Client: Which surface of the target does the binder cover?

Consultant: A helical face of a bacterial CARD domain-containing protein, mixing acidic, amide and hydrophobic side chains. The binder is a nanobody, numbered sequentially. Every structure and binding effect discussed here is predicted by computation, not measured.

Client: The target sequence is MEQREIELIEQLVGQDSEINALWNQHNEFKKLIDKMEAKSYLSDTETQEVKELKKKKLAGKTKLQALLDKHK

The starting nanobody is QVQLVESGGGLVQAGGSLRLSCAASGFTDSISVMAWYRQAPGKEREWVAAIRVGSGTPRYADSVKGRFTISRDNAKNTVYLQMNSLKPEDTAVYYCNVVTRDEDGFFENYWGQGTQVTVSA

Folding the sequences together gives this model.
Amino acid sequence: MEQREIELIEQLVGQDSEINALWNQHNEFKKLIDKMEAKSYLSDTETQEVKELKKKKLAGKTKLQALLDKHK
Amino acid sequence: QVQLVESGGGLVQAGGSLRLSCAASGFTDSISVMAWYRQAPGKEREWVAAIRVGSGTPRYADSVKGRFTISRDNAKNTVYLQMNSLKPEDTAVYYCNVVTRDEDGFFENYWGQGTQVTVSA
Repeated sequence: MEQREIELIEQLVGQDSEINALWNQHNEFKKLIDKMEAKSYLSDTETQEVKELKKKKLAGKTKLQALLDKHK
Repeated sequence: QVQLVESGGGLVQAGGSLRLSCAASGFTDSISVMAWYRQAPGKEREWVAAIRVGSGTPRYADSVKGRFTISRDNAKNTVYLQMNSLKPEDTAVYYCNVVTRDEDGFFENYWGQGTQVTVSA
């Protein structure tokens, strides 16, 4: 997420509960992905879990960006 | 314990001025934005003004531009709203809002109890 987008989210979290929820979800997925990718290796199951988390993170980011575009 | 205490509300005639204050205390995360919202009877709460703590950059809703000024005390976590040229449609409960950002990038909203502003014709 670009700094300008983060600043817009910051302005809008008090006004828009969906933006607030999507931003917090984005950070939660990022935190989970970073934790798993810091491991020295991942099992086949863990590798698939990371891929699924990345898909969910991208879907949430896309929706968040669409909401932000309404305020640009 | 996090506390937001608004003050400065009251009854004023149209064309008059009021200055709202909000003192923020008890925060352990970094405060990133301080803002004012208002809610008139039978309406949804609406954003009025905000100030970014780091840069001091103010932003305003179109309905209040040129009449309201948001500012912050450099030494304290206290935000002010100077309201000039008040109109009856400015009548509302005014809420202080603080946005924090933690180490992981999560935003959290905190709200005060509100202060009544009444503008008579």

Consultant: Its CDR1 and CDR2 loops meet the target's Glu7, Glu10 and Gln11, its framework covers Gly14 and Gln15, and CDR3 spans Ile9 to Lys31. Edited residues are always the binder's, and their partners the target's. Each design is built on, and compared with, the best so far: the template.

Client: Take threonine in place of Ser32, which hydrogen-bonds to Glu10, and glycine in place of Arg52, which salt-bridges Glu7 and Glu10. Does predicted binding go down?

Consultant: No, it stays about level, and the template is kept. No reliable pose emerges to explain why removing the arginine costs so little.

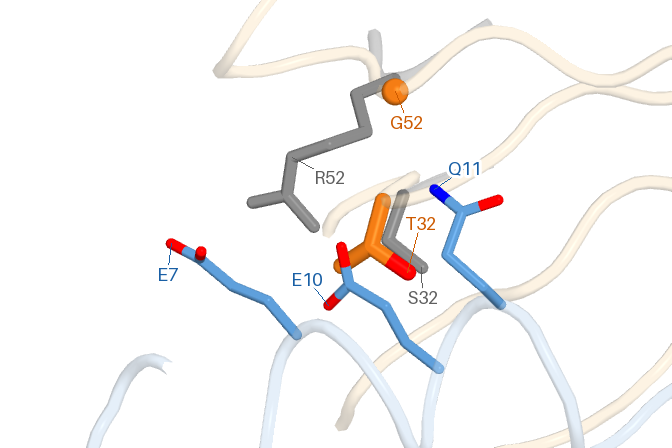
Gly52 and Thr32 with Glu7, Glu10 and Gln11; close-ups show old side chains gray, new ones orange and target residues blue. Only one of the repeated predictions is pictured each time, with dashes for its possible hydrogen bonds; the text follows the consensus of the predictions, so the two can differ.

Client: Phe107 in CDR3 rests against Ile9, Glu10, Val13 and Trp23. Would tryptophan there, with histidine in place of Arg52, be expected to raise or lower binding?

Consultant: Lower it, most likely. The pose is uncertain, but tryptophan may crowd that largely hydrophobic patch, and histidine is a short, mostly neutral substitute for arginine.

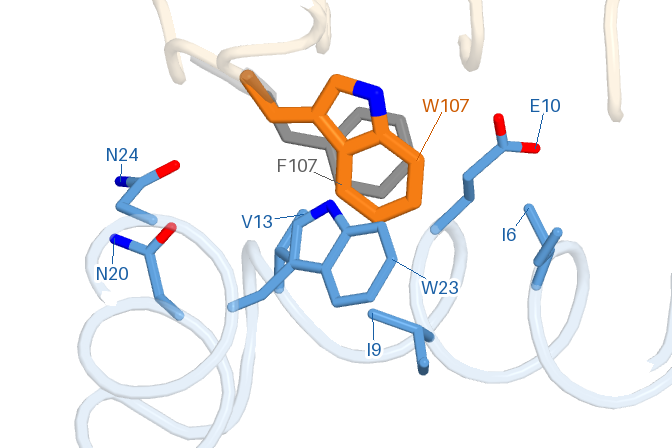
Tryptophan in place of Phe107, with target residues including Ile9, Val13 and Trp23.

Client: At those same positions, would one anticipate weaker predicted binding with lysine in place of Arg52 and alanine in place of Phe107?

Consultant: Yes, weaker binding is predicted, again without a dependable pose. Lysine keeps the charge, while alanine presumably leaves the patch poorly covered.

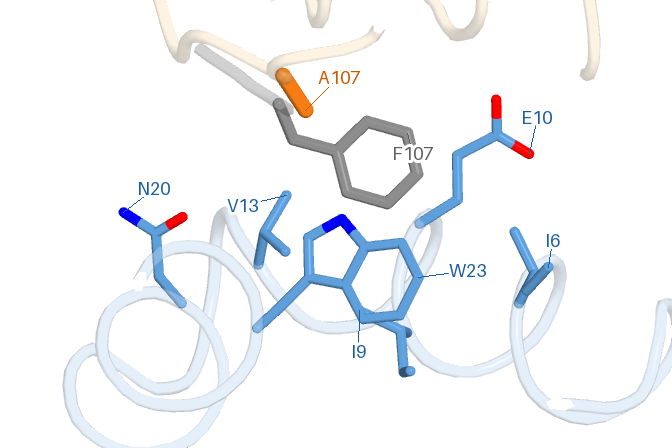
Alanine in place of Phe107, laid onto the template's pose near Ile9, Val13 and Trp23.

Client: Asp104 salt-bridges Lys31. With proline in place of both Asp104 and Arg52, does predicted binding fall?

Consultant: Yes, it falls. The placement is unresolved, but prolines cannot form those salt bridges and may distort both loops.

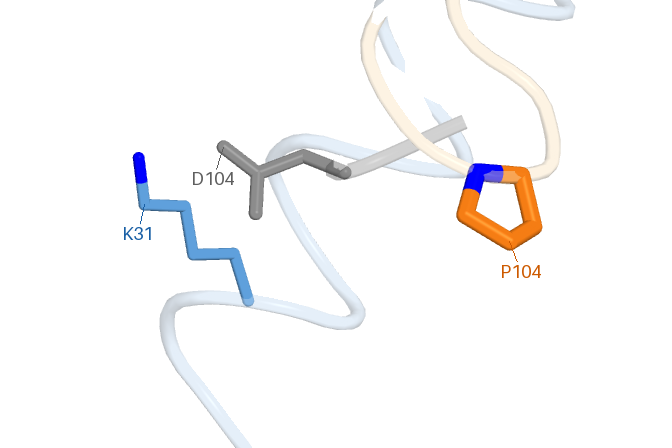
Proline in place of Asp104, laid onto the template's pose near Lys31.

Client: What is expected from serine in place of Arg52, with asparagine in place of Thr57, which has no lasting contact: higher or lower binding?

Consultant: Higher, most likely, and this design becomes the template. Ser52 hydrogen-bonds to Glu7 and Gln11, Asn57 grazes both, and the binder's Val33 now also meets Gln11. Short polar groups may let CDR2 settle closer, though neither edit is isolated.

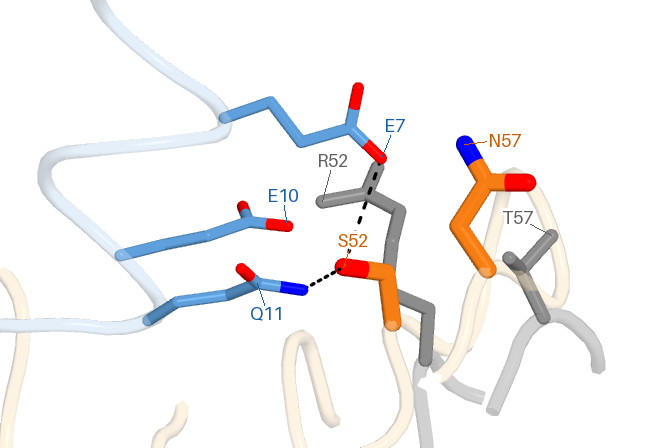
Serine in place of Arg52 and asparagine in place of Thr57, with Glu7, Glu10 and Gln11.

Client: Phe106 lies against Asn24, Asn27 and Glu28. Would one anticipate weaker predicted binding with tyrosine there and glycine in place of that Ser52?

Consultant: Yes, one would. No trustworthy pose explains it, although glycine necessarily gives up the serine's side-chain hydrogen bonds.

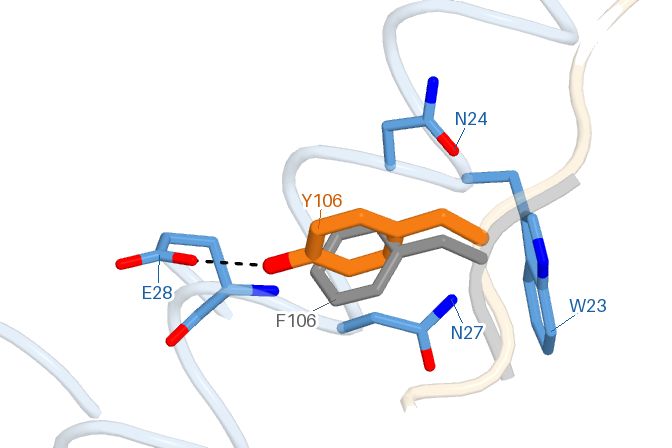
Tyrosine in place of Phe106, with Trp23, Asn24, Asn27 and Glu28.

Client: With tyrosine in place of Ser32, Glu10's partner, and histidine in place of Phe107 on the hydrophobic patch, does predicted binding drop?

Consultant: Yes, sharply. The pose is unsettled; tyrosine may be too bulky beside Glu10, or histidine too polar for the patch.

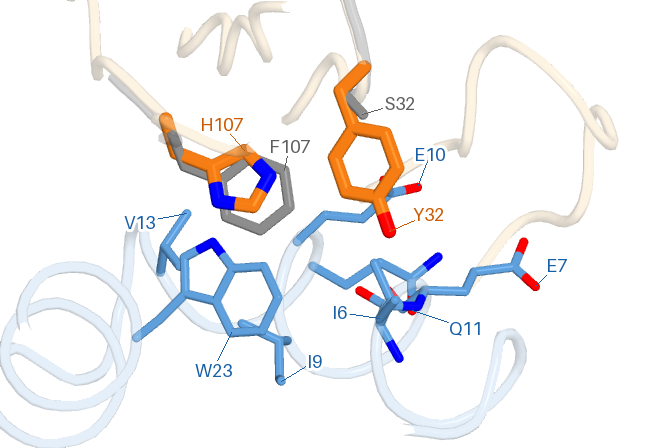
His107 and Tyr32, laid onto the template's pose near Glu10, Val13 and Trp23.

Client: Would threonine in place of Ala50, which has no steady partner, and serine in place of Phe106, beside the two asparagines, raise or lower expected binding?

Consultant: Raise it, most likely, so both carry forward. Ser106 still touches Asn24 and hydrogen-bonds to Asn27, while the binder's Phe107 gains a backbone hydrogen bond to Asn24. A small hydroxyl plausibly suits these amides better than a ring. Thr50 makes no steady contact here, but could still contribute.

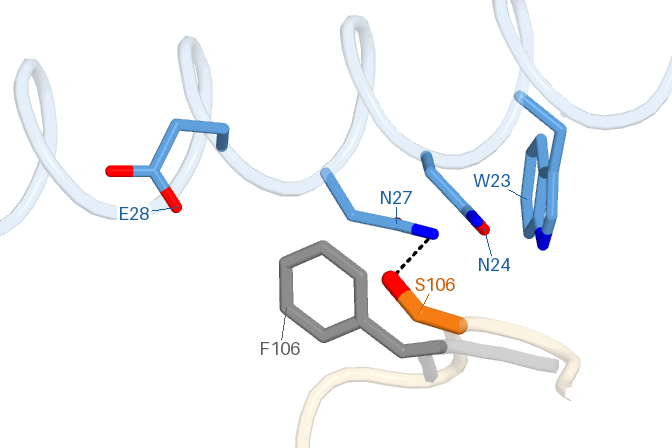
Serine in place of Phe106, with Trp23, Asn24, Asn27 and Glu28.

Client: Would one anticipate weaker predicted binding with glycine in place of Asp104, Lys31's partner, and leucine in place of Phe107 on the patch?

Consultant: Yes, weaker binding is expected. Leu107 keeps the ring's contacts and the binder's Arg101 gains a salt bridge to Glu10, but Gly104 merely brushes Asn27. Losing the Lys31 bridge may matter, as may the lost hydrogen bonds from the binder's Ser32 and Ser106.

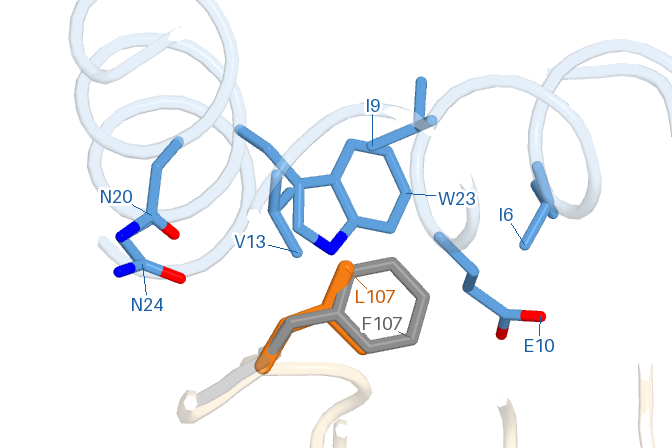
Leucine in place of Phe107, with Ile9, Glu10, Val13 and Trp23.

Client: Pair leucine in place of Phe107 with alanine in place of Gly54, a CDR2 residue without steady contacts. Does predicted binding decline?

Consultant: Yes, it declines. Ala54 finds no partner, and leucine again covers the patch. The Arg101 bridge reappears and Ser106 loses Asn27, but these shifts do not reveal which edit is responsible.

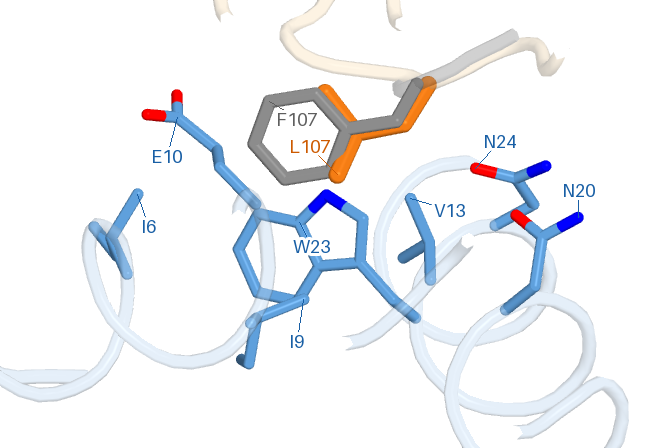
Leucine in place of Phe107, with target residues including Val13, Trp23 and Asn24.

Client: In this template Ser52 only grazes Glu10, and Gly105's backbone hydrogen-bonds to Trp23 and Asn27. Would threonine in place of Ser52 and aspartate in place of Gly105 raise or lower expected binding?

Consultant: Lower it, most likely by a lot. Thr52 hydrogen-bonds to Gln11 and Asp105 keeps both backbone bonds, so contacts do not explain it. Perhaps the loop needs glycine's conformational freedom.

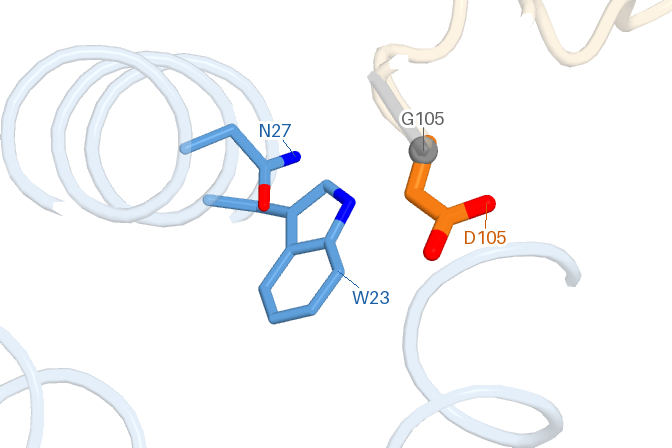
Aspartate in place of Gly105, with Trp23 and Asn27.

Client: Would one anticipate weaker predicted binding with alanine in place of Ser32, which hydrogen-bonds to Glu10, and leucine in place of Phe107 on the patch?

Consultant: No, better binding is predicted, and this becomes the template. Ala32 rests on Glu10, Leu107 holds the patch, and the binder's Ser52 and Ser55 gain hydrogen bonds to Glu7, though Asp104 fits less snugly against Lys31. Leucine fared worse in its other pairings, so its value seems to depend on the accompanying edit.

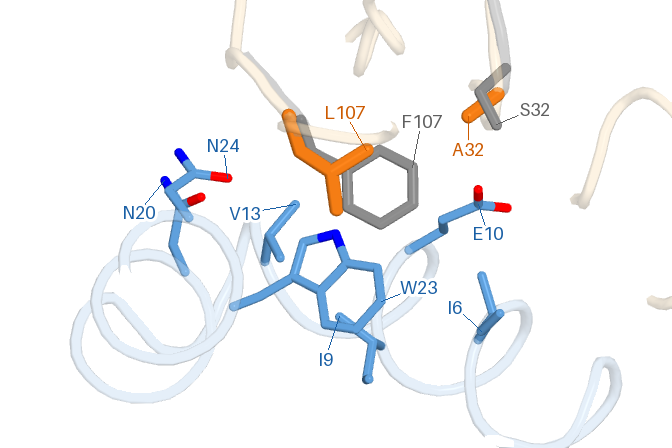
Leucine in place of Phe107 and alanine in place of Ser32, with Ile9, Glu10, Val13 and Trp23.

Client: Arg59 lies against Leu8 and Gln11, and Ser106 bonds to Asn27. With serine in place of Arg59 and threonine in place of Ser106, does predicted binding go down?

Consultant: Yes, it does. Ser59 loses steady contact, Thr106 only skims Asn24 and Asn27, and the binder's Ser52 releases Glu7 and Gln11, although Asp104 sits closer against Lys31. Arginine's long side chain may help seat CDR2.

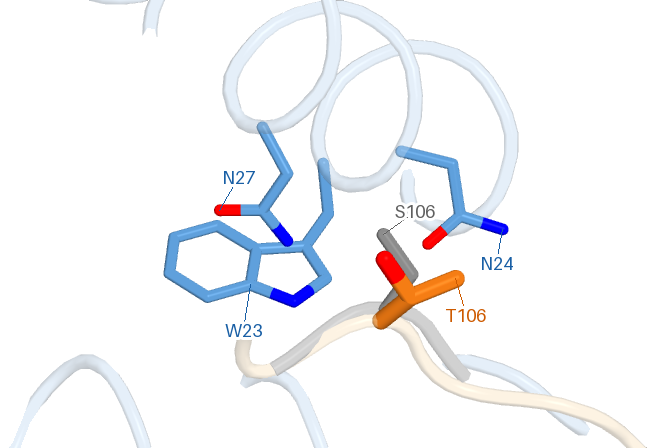
Threonine in place of Ser106, with Trp23, Asn24 and Asn27.

Client: Arg101 now salt-bridges Glu10, and Gly105's backbone bonds to Trp23. Would lysine in place of Arg101 and alanine in place of Gly105 raise or lower expected binding?

Consultant: Lower it, most likely. Lysine keeps the bridge and Ala105 adds a backbone bond to Asn27, yet the binder's Ser52 loses its Glu7 bond and Leu107 leaves Ile9. The loops may shift.

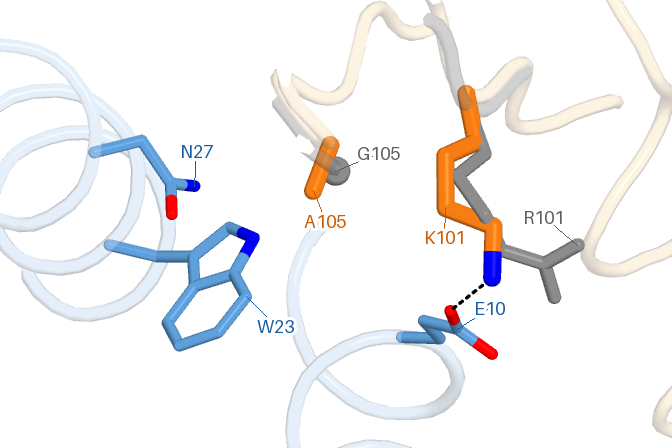
Alanine in place of Gly105 and lysine in place of Arg101, with Glu10, Trp23 and Asn27.

Client: Ser55 hydrogen-bonds to Glu7, and Val99 touches Val13. Would one anticipate weaker predicted binding with threonine in place of Ser55 and isoleucine in place of Val99?

Consultant: Yes, much weaker binding is expected. Ile99 still meets Val13, but Thr55 loses Glu7, and the binder's Ser52 loses Glu7 and Gln11. Either added methyl group might push CDR2 out of position.

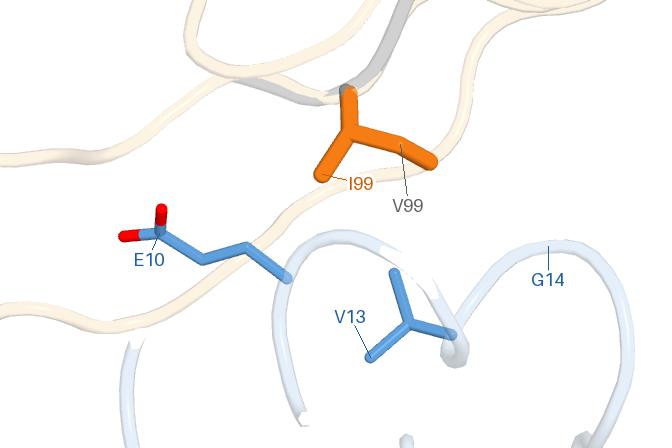
Isoleucine in place of Val99, with Glu10, Val13 and Gly14.

Client: Take lysine in place of Arg101, Glu10's partner, with serine in place of Glu103, which has no stable contact. Does predicted binding fall?

Consultant: Yes, it falls. The bridge persists and Ser103 finds no partner, so contacts offer no explanation. Both lysine designs at this position lose ground, hinting that arginine's broad guanidinium group suits Glu10 better.

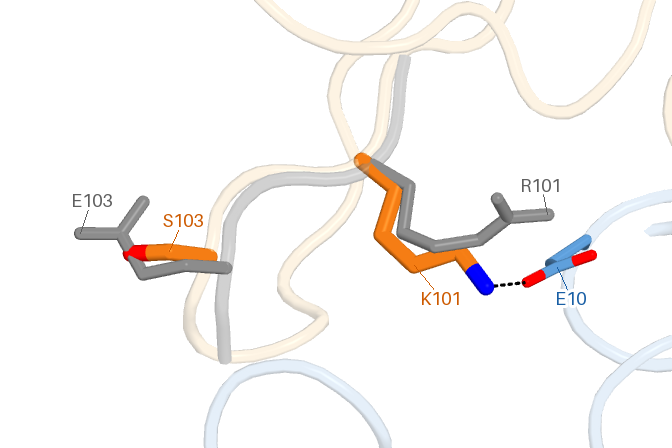
Lysine in place of Arg101 and serine in place of Glu103, with Glu10.

Client: Would leucine in place of Ser55 and phenylalanine in place of Arg101, the partners of Glu7 and Glu10, raise or lower expected binding?

Consultant: Lower it greatly, most likely. The binder adopts a different pose, with Leu55 on Glu28 and Leu32, and Phe101 on Leu22 and Gln25. Hydrophobic side chains presumably cannot satisfy the original glutamates.

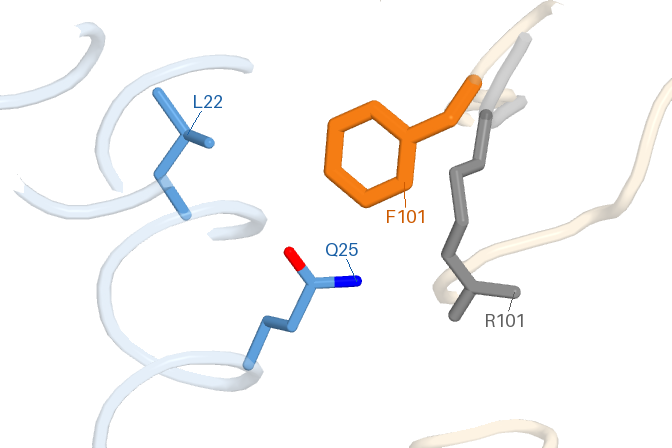
Phenylalanine in place of Arg101, with the old binder laid onto the new pose near Leu22 and Gln25.

Client: Would one anticipate weaker predicted binding with asparagine in place of Gly105, bonded to Trp23, and tyrosine in place of Leu107 on the patch?

Consultant: Yes, far weaker binding is predicted. Asn105 bonds through its backbone to Trp23 and Asn27, Tyr107 adds a hydrogen bond to Glu10, and the framework gains contacts. However, the binder's Ser52 leaves Glu7 and Val33 leaves Gln11, suggesting that added bulk tilts the nanobody.

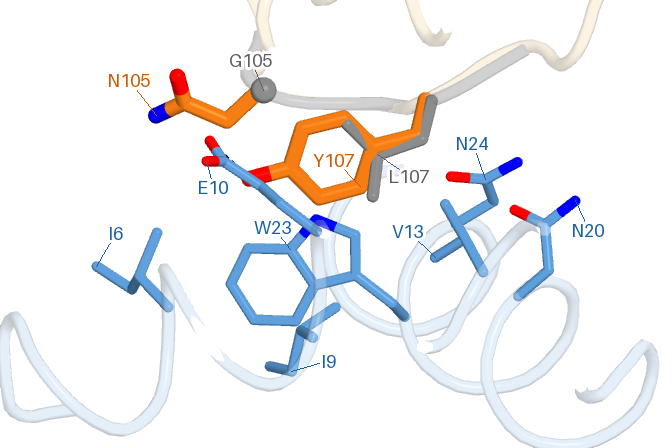
Tyrosine in place of Leu107 and asparagine in place of Gly105, with Glu10, Val13 and Trp23.

Client: Which design is best overall?

Consultant: The one carrying Ala32, Thr50, Ser52, Asn57, Ser106 and Leu107. It is predicted to bind far better than the start, with moderate confidence in its interface. Its sequence is QVQLVESGGGLVQAGGSLRLSCAASGFTDSIAVMAWYRQAPGKEREWVATISVGSGNPRYADSVKGRFTISRDNAKNTVYLQMNSLKPEDTAVYYCNVVTRDEDGSLENYWGQGTQVTVSA

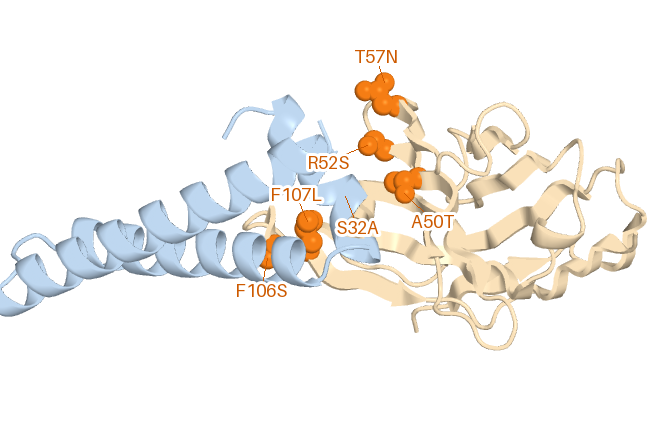
The final complex, with the target pale blue, the binder pale orange and side chains differing from the start as orange spheres.

Client: What does this target want from a binder?

Consultant: The predictions favor short polar side chains facing the target's Glu7 and Gln11: the binder's Ser52, Ser55 and Asn57, flanked by Thr50 and the long Arg59. The target's Glu10 suits Arg101 and a small residue at binder position 32. Its Ile9, Val13 and Trp23 suit a medium hydrophobe at 107, leucine in the best combination, with Val99 alongside. Gly105, Ser106 and Asp104 in CDR3 serve the target's Trp23, Asn27 and Lys31 respectively. The binder's Tyr37, Trp47 and Asn109, never edited, hold the target's Val13 to Gln15.

Because edits come in pairs, individual blame is uncertain. Still, the predictions argue against any side chain at binder position 105, alanine or large or polar rings at 107, extra bulk at 55 or 99, shortening Arg59, and replacing Arg101 or Asp104.